# Fitting a nanobody to an actinomycete antibiotic biosynthesis monooxygenase

This site on an antibiotic biosynthesis monooxygenase from Actinomycetes asks a binder to handle two kinds of chemistry at once. Nonpolar side chains, including Phe12, Leu75, Val79 and Val89, lie near the acidic pair Asp80 and Asp81. Covering the former pays, whereas burying a carboxylate is costly unless hydrogen bonds replace its water.

Target sequence: MSQNPVVVTAVFQFRPDARDRVRDALRAAAARVHEEPGCELYALHEAEDRLVLVEKWASRRALDTHSAATAVRDLHARVDDLLLAPAEVTVLSPVPSGRPDRGAL

Starting nanobody: QVQLVETGGGLVQAGGSLRLSCATSGFDFSDYSMGWYRQAPGKERELVASIAPRGITHYADSVKGRFTISRDNAKNTISLEMNSLKPDDTAVYYCNIQSWYPTGDENWGQGTQVTVSS

Numbering is sequential along each chain, with no antibody scheme, and every change was made in the nanobody. All structures and binding outcomes here were computed, and none was measured.

## 1. Arg54Glu

Arg54, in CDR2, only grazed the target's Asp81. The mutant carrying Arg54Glu was predicted to bind less well than the starting design. It found no reliable pose, perhaps because the new carboxylate was repelled by Asp81.

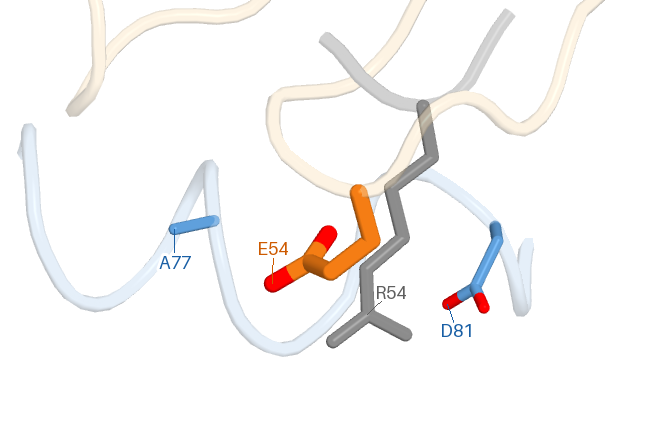
Arg54Glu near the target's Ala77 and Asp81, with the old side chain gray, the new one orange and target residues blue. These views use one predicted model apiece and draw its polar contacts as dashes; the text counts only contacts that most of the models share.

## 2. His58Asn

His58, in CDR2, hydrogen-bonded to the backbone of the target's Leu83 and lay against Leu84, Ala85 and Pro86. With His58Asn, predicted binding weakened. The pose became uncertain, suggesting that the ring's coverage of this loop mattered in the starting design.

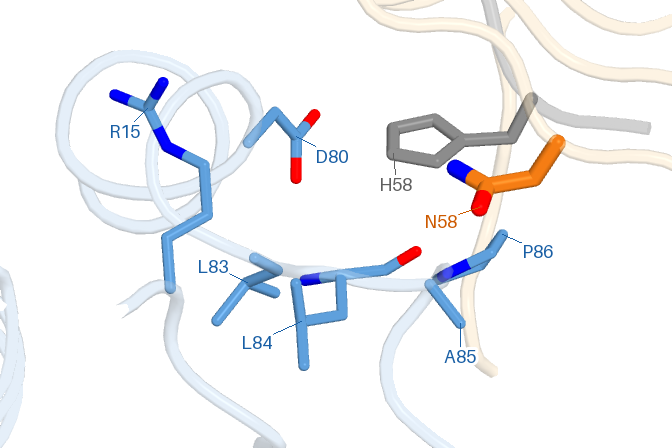
His58Asn beside the target's Leu83, Leu84, Ala85 and Pro86.

## 3. Tyr101Lys

Tyr101, in CDR3, contacted the target's Leu63, Ser67 and Val89 and hydrogen-bonded to His66. According to the prediction, Tyr101Lys bound worse than the starting design. No dependable pose emerged; a flexible, charged chain was probably a poor substitute for a ring on this partly nonpolar surface.

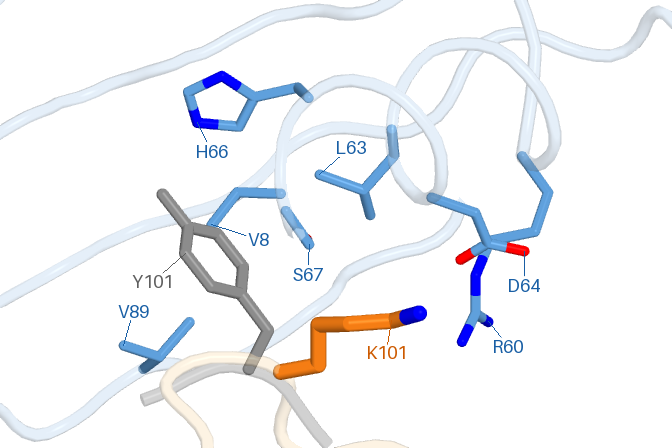
Tyr101Lys with the target's Leu63, His66, Ser67 and Val89.

## 4. Gln98Phe

Gln98, in CDR3, rested on the target's Pro86. With Gln98Phe, binding was expected to improve, and this mutant became the best design so far. Phenylalanine kept Pro86 and also reached His76, plausibly because a flat, nonpolar side chain packs well against both rings.

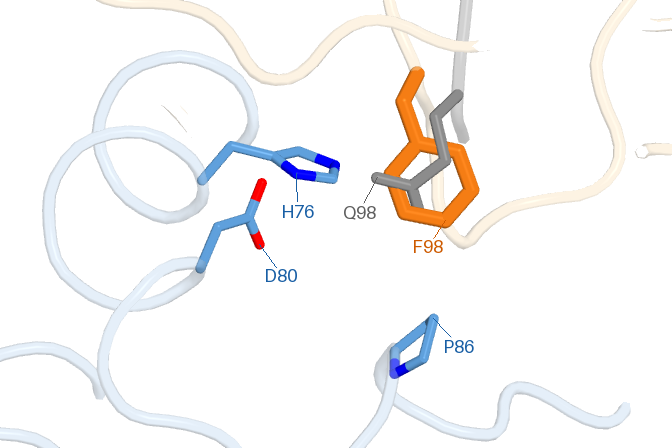
Gln98Phe with the target's His76, Asp80 and Pro86.

## 5. Pro53Lys

Pro53, in CDR2, scarcely met the target's Asp81. The Pro53Lys mutant fell short of the best design so far in predicted binding. Lysine merely brushed Ala77 and Asp80, forming no salt bridge to offset what may have been a loss of loop rigidity.

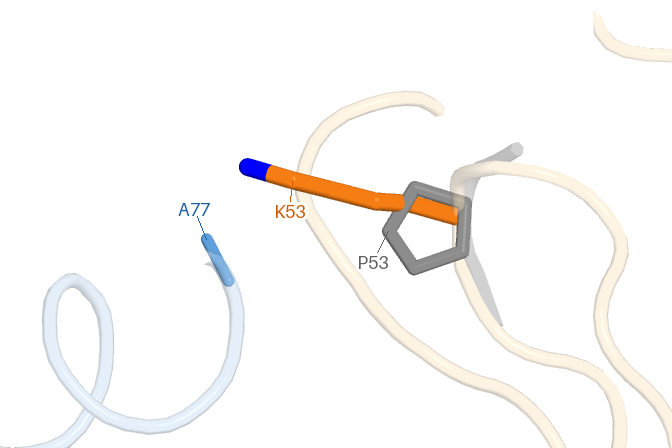
Pro53Lys near the target's Ala77, with the old binder laid onto the new pose.

## 6. His58Asn

This change was now made alongside Phe98, where His58 covered the target's Leu84, Ala85 and Pro86 and hydrogen-bonded to the Leu84 backbone. Predicted binding held about level, and His58 was kept. Asparagine retained only the Pro86 contact, so Phe98 may have made the interface less dependent on this position.

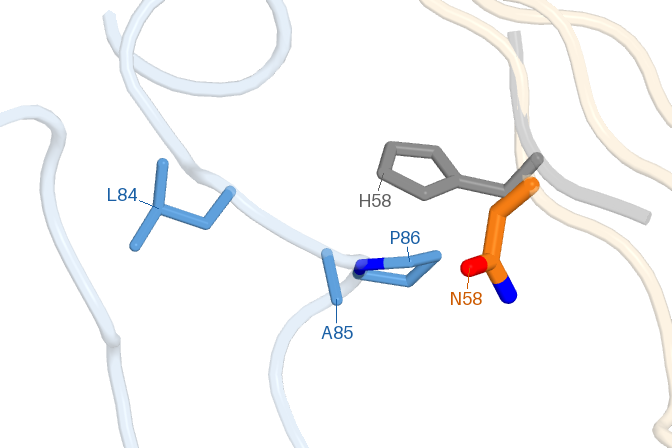
His58Asn beside the target's Leu84, Ala85 and Pro86.

## 7. Arg54Ser

Arg54 by now lay against the target's Asp81, making a salt bridge and a backbone hydrogen bond. The prediction put Arg54Ser below the best design so far. Its pose was unresolved, and serine was probably too short to engage the aspartate in the same way.

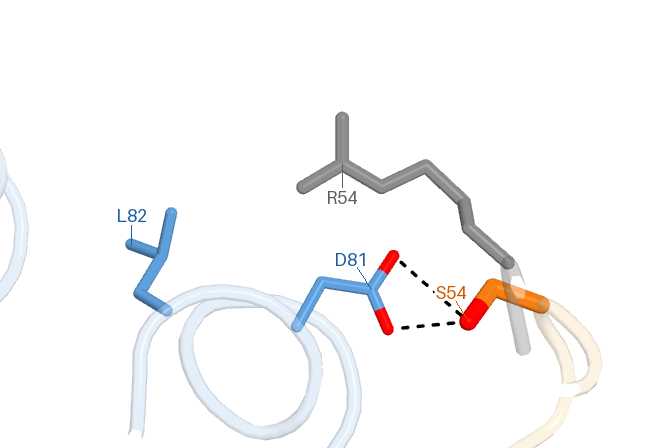
Arg54Ser near the target's Asp81 and Leu82.

## 8. Gly55Asn

Gly55, in CDR2, made only glancing contact with the target's Asp81. With Gly55Asn, binding was expected to be comparable, and glycine stayed. Asparagine was equally peripheral, apparently finding room but no partner.

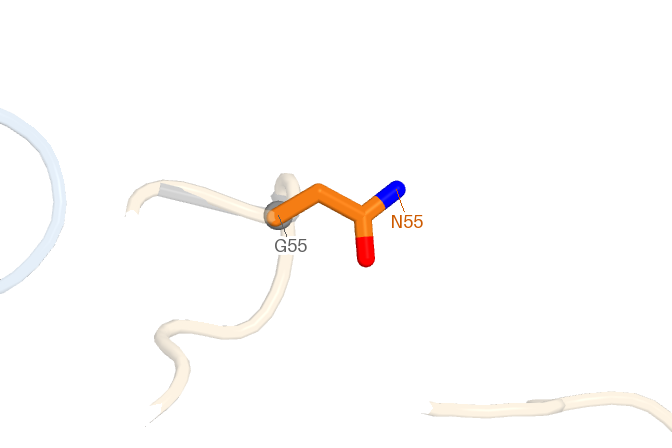
Gly55Asn, with no target residue close enough to be drawn.

## 9. Trp100Thr

Trp100, in CDR3, packed against the target's Phe12, Leu75, His76, Val79 and Ala87 and hydrogen-bonded to Asp80. The mutant carrying Trp100Thr was predicted to bind far more weakly than the best design so far. No credible pose remained. Threonine presumably could not replace an indole that both filled the nonpolar pocket and served the acid at its rim.

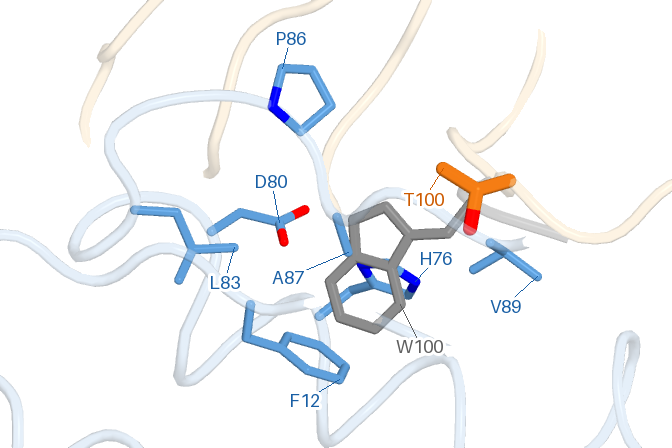
Trp100Thr with the target's Phe12, His76, Asp80, Ala87 and Val89.

## 10. Ser33Thr

Ser33, in CDR1, hydrogen-bonded to the target's Asp80. For Ser33Thr, computed binding strength was essentially unchanged, and serine was retained. Threonine preserved the bond and added packing against Asp80, suggesting that the shared hydroxyl was the useful part.

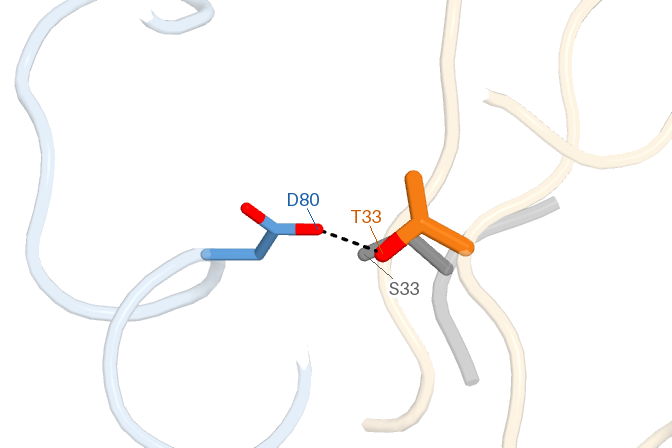
Ser33Thr beside the target's Asp80.

## 11. Tyr101Glu

Tyr101 now hydrogen-bonded to the target's Glu55 and His66 and contacted Leu63, Ser67, Val72 and Val89. According to the prediction, Tyr101Glu bound worse than the best design so far. Glutamate hydrogen-bonded to Ser67 and still touched Val89, but the other contacts vanished, as did that between the binder's Pro102 and the target's Val91. With both charges disfavored, the missing ring was the likely cause.

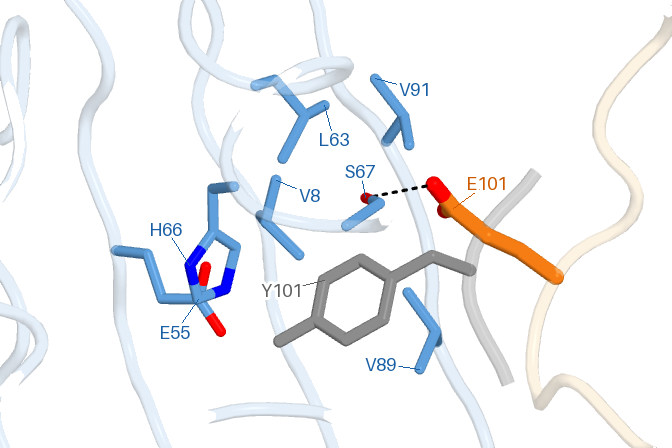
Tyr101Glu with the target's Glu55, Leu63, His66, Ser67, Val89 and Val91.

## 12. Ser99Arg

Ser99, in CDR3, only skimmed the target's Ser67 and His76. With Ser99Arg, binding was expected to be better, and the change was carried forward with Phe98.

Arginine itself touched no more than serine had, but its neighbors shifted. The binder's Tyr101 left the target's His66 and Ser67, gaining a hydrogen bond to Arg60 and packing against Val91, while the binder's Thr103 met the target's Asp64. The benefit therefore seemed indirect, through a repositioned CDR3.

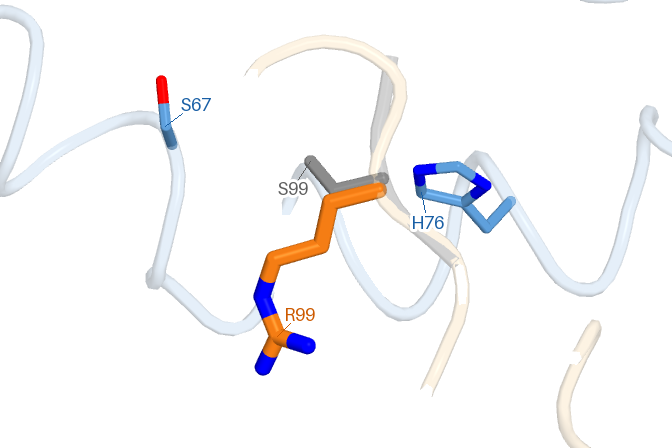
Ser99Arg near the target's Ser67 and His76.

## 13. Ser50Leu

Ser50, in CDR2, lay just within reach of the target's Pro86. The Ser50Leu mutant fell far below the best design so far in predicted binding. It had no trustworthy pose, possibly because leucine crowded a space suited to a small residue.

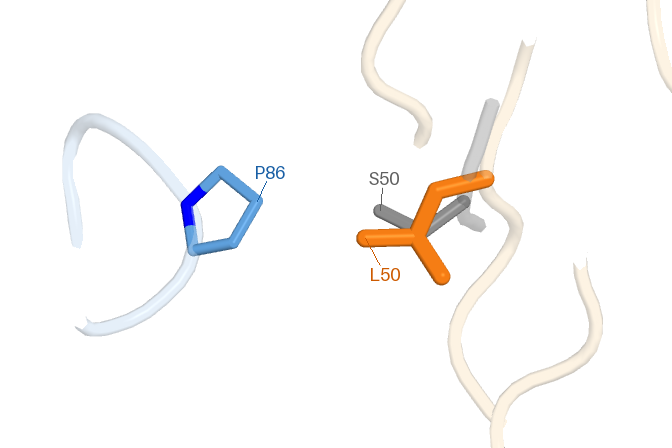
Ser50Leu near the target's Pro86.

## 14. Pro53Ile

Pro53 still only grazed the target's Asp81. For Pro53Ile, predicted binding dropped sharply. Isoleucine reached Ala77 and made a backbone hydrogen bond to Asp80, and the binder's Tyr101 gained bonds to the target's Glu55 and His66. However, the binder's Ala52 and Arg54 lost contacts with Asp81, suggesting that proline had held CDR2 in shape.

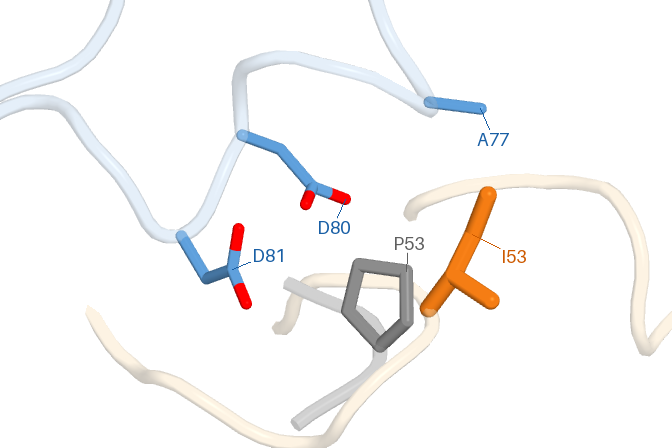
Pro53Ile with the target's Ala77, Asp80 and Asp81.

## 15. Ala52His

Ala52, in CDR2, sat against the target's Asp80 and Asp81. According to the prediction, Ala52His bound much worse than the best design so far. No convincing pose was found, and an imidazole probably could not fit where a methyl group already met the target.

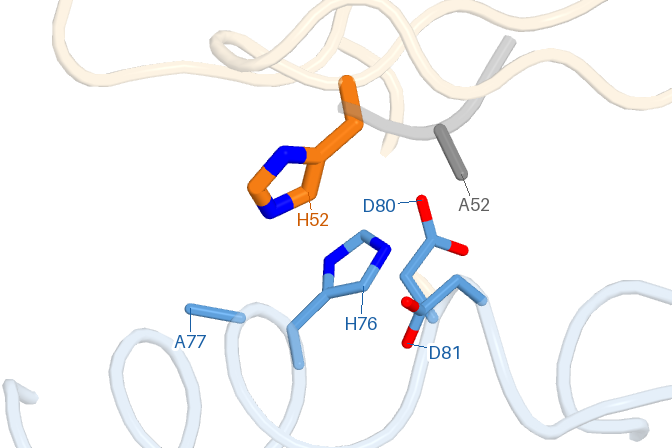
Ala52His with the target's His76, Ala77, Asp80 and Asp81.

## 16. Pro53Ala

This change put a small side chain in place of Pro53, at the fringe of the target's Asp81. Binding was expected to be far poorer. Alanine made no lasting contact, the binder's Ala52 and Arg54 again lost contacts with Asp81, and its Trp100 traded a hydrogen bond to Asp80 for one to His76. Since lysine, isoleucine and alanine all fared worse, proline's backbone constraint was a likelier explanation than size.

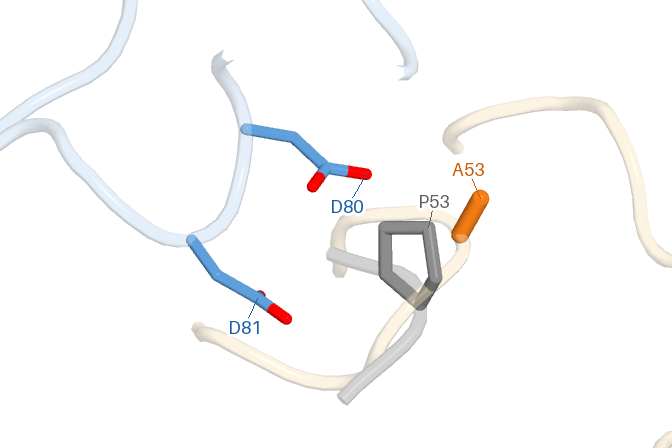
Pro53Ala near the target's Asp80 and Asp81.

## 17. Ile56Thr

Ile56, in CDR2, leaned on the target's Asp81 and hydrogen-bonded to it through the backbone. The Ile56Thr mutant far outperformed the best design so far in predicted binding and took its place.

Threonine kept those contacts and added hydrogen bonds to both the side chain and backbone of Asp81. The binder's Tyr32 also gained one to the target's Arg73. Threonine is branched like isoleucine, so it probably kept the fit while giving the carboxylate a polar partner.

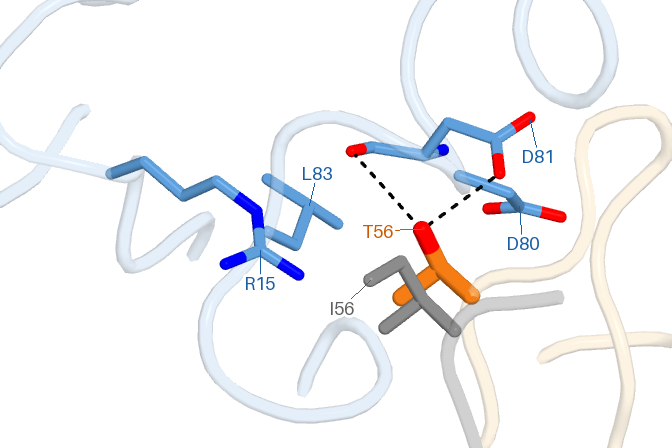
Ile56Thr with the target's Arg15, Asp80, Asp81 and Leu83.

## 18. Arg54His

Arg54 held the target's Asp81 by a salt bridge, packing and a backbone hydrogen bond, and also bonded to the Ala77 backbone. For Arg54His, predicted binding stayed much the same, and arginine remained. Histidine lost the salt bridge and the Ala77 bond but still packed against and hydrogen-bonded to Asp81. A sizeable donor apparently sufficed, at least with Thr56 present.

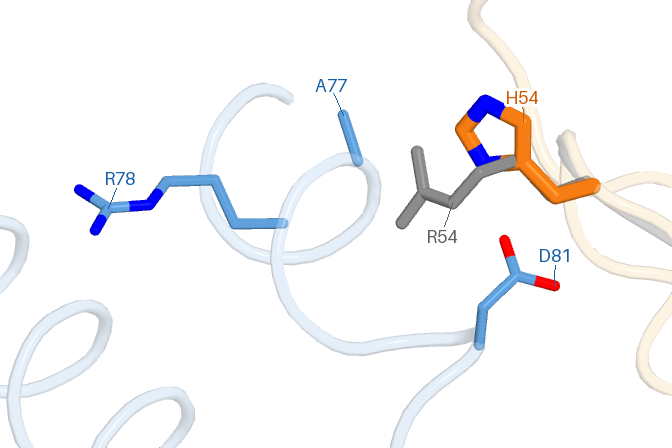
Arg54His with the target's Ala77, Arg78 and Asp81.

## 19. Tyr32Ile

Tyr32, in CDR1, lay along the target's Arg73 and hydrogen-bonded to it. According to the prediction, Tyr32Ile bound about as well as the best design so far, and tyrosine was kept. Isoleucine made no persistent contact, so the Arg73 interaction seemed dispensable.

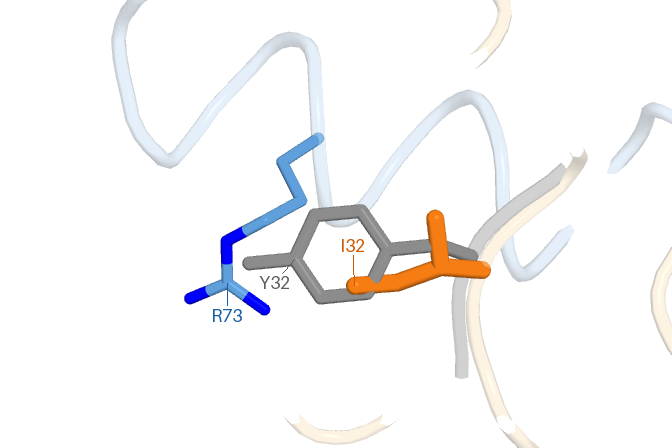
Tyr32Ile near the target's Arg73.

## What the target wants from a binder

The best design overall combined Gln98Phe, Ser99Arg and Ile56Thr. It had a confidently modelled interface and was predicted to bind far better than the starting nanobody.

Final nanobody: QVQLVETGGGLVQAGGSLRLSCATSGFDFSDYSMGWYRQAPGKERELVASIAPRGTTHYADSVKGRFTISRDNAKNTISLEMNSLKPDDTAVYYCNIFRWYPTGDENWGQGTQVTVSS

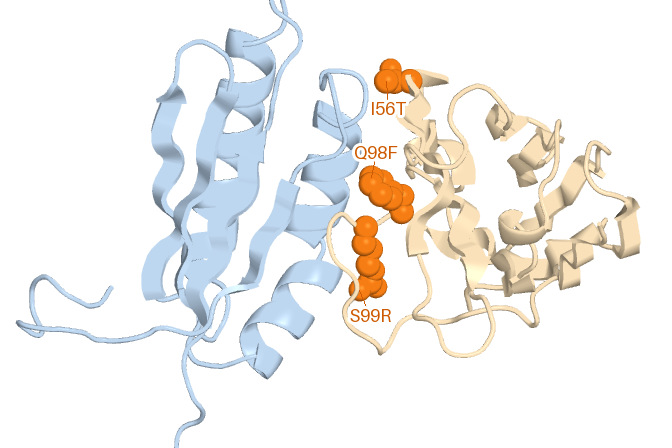
The final complex, with the target pale blue, the binder pale orange and side chains that differ from the start as orange spheres.

The predictions favor aromatic rings in CDR3: Trp100 in the target's pocket around Phe12, Leu75 and Val79, Phe98 against its His76 and Pro86, and Tyr101 over its Leu63, Val89 and Val91. Arginine is favored at binder position 99, apparently for its effect on the loop.

For the target's acidic pair, they favor hydrogen-bond donors: serine or threonine at binder position 33 for Asp80, and threonine at 56 with arginine or histidine at 54 for Asp81. Pro53 appears to keep CDR2 in position. Binder positions 32 and 55 tolerated the changes tried, as did 58 once Phe98 was present.

The predictions argue against bulk at binder positions 50 and 52, replacing Pro53, glutamate or serine at 54, a small residue at 100, and a charged side chain in place of Tyr101.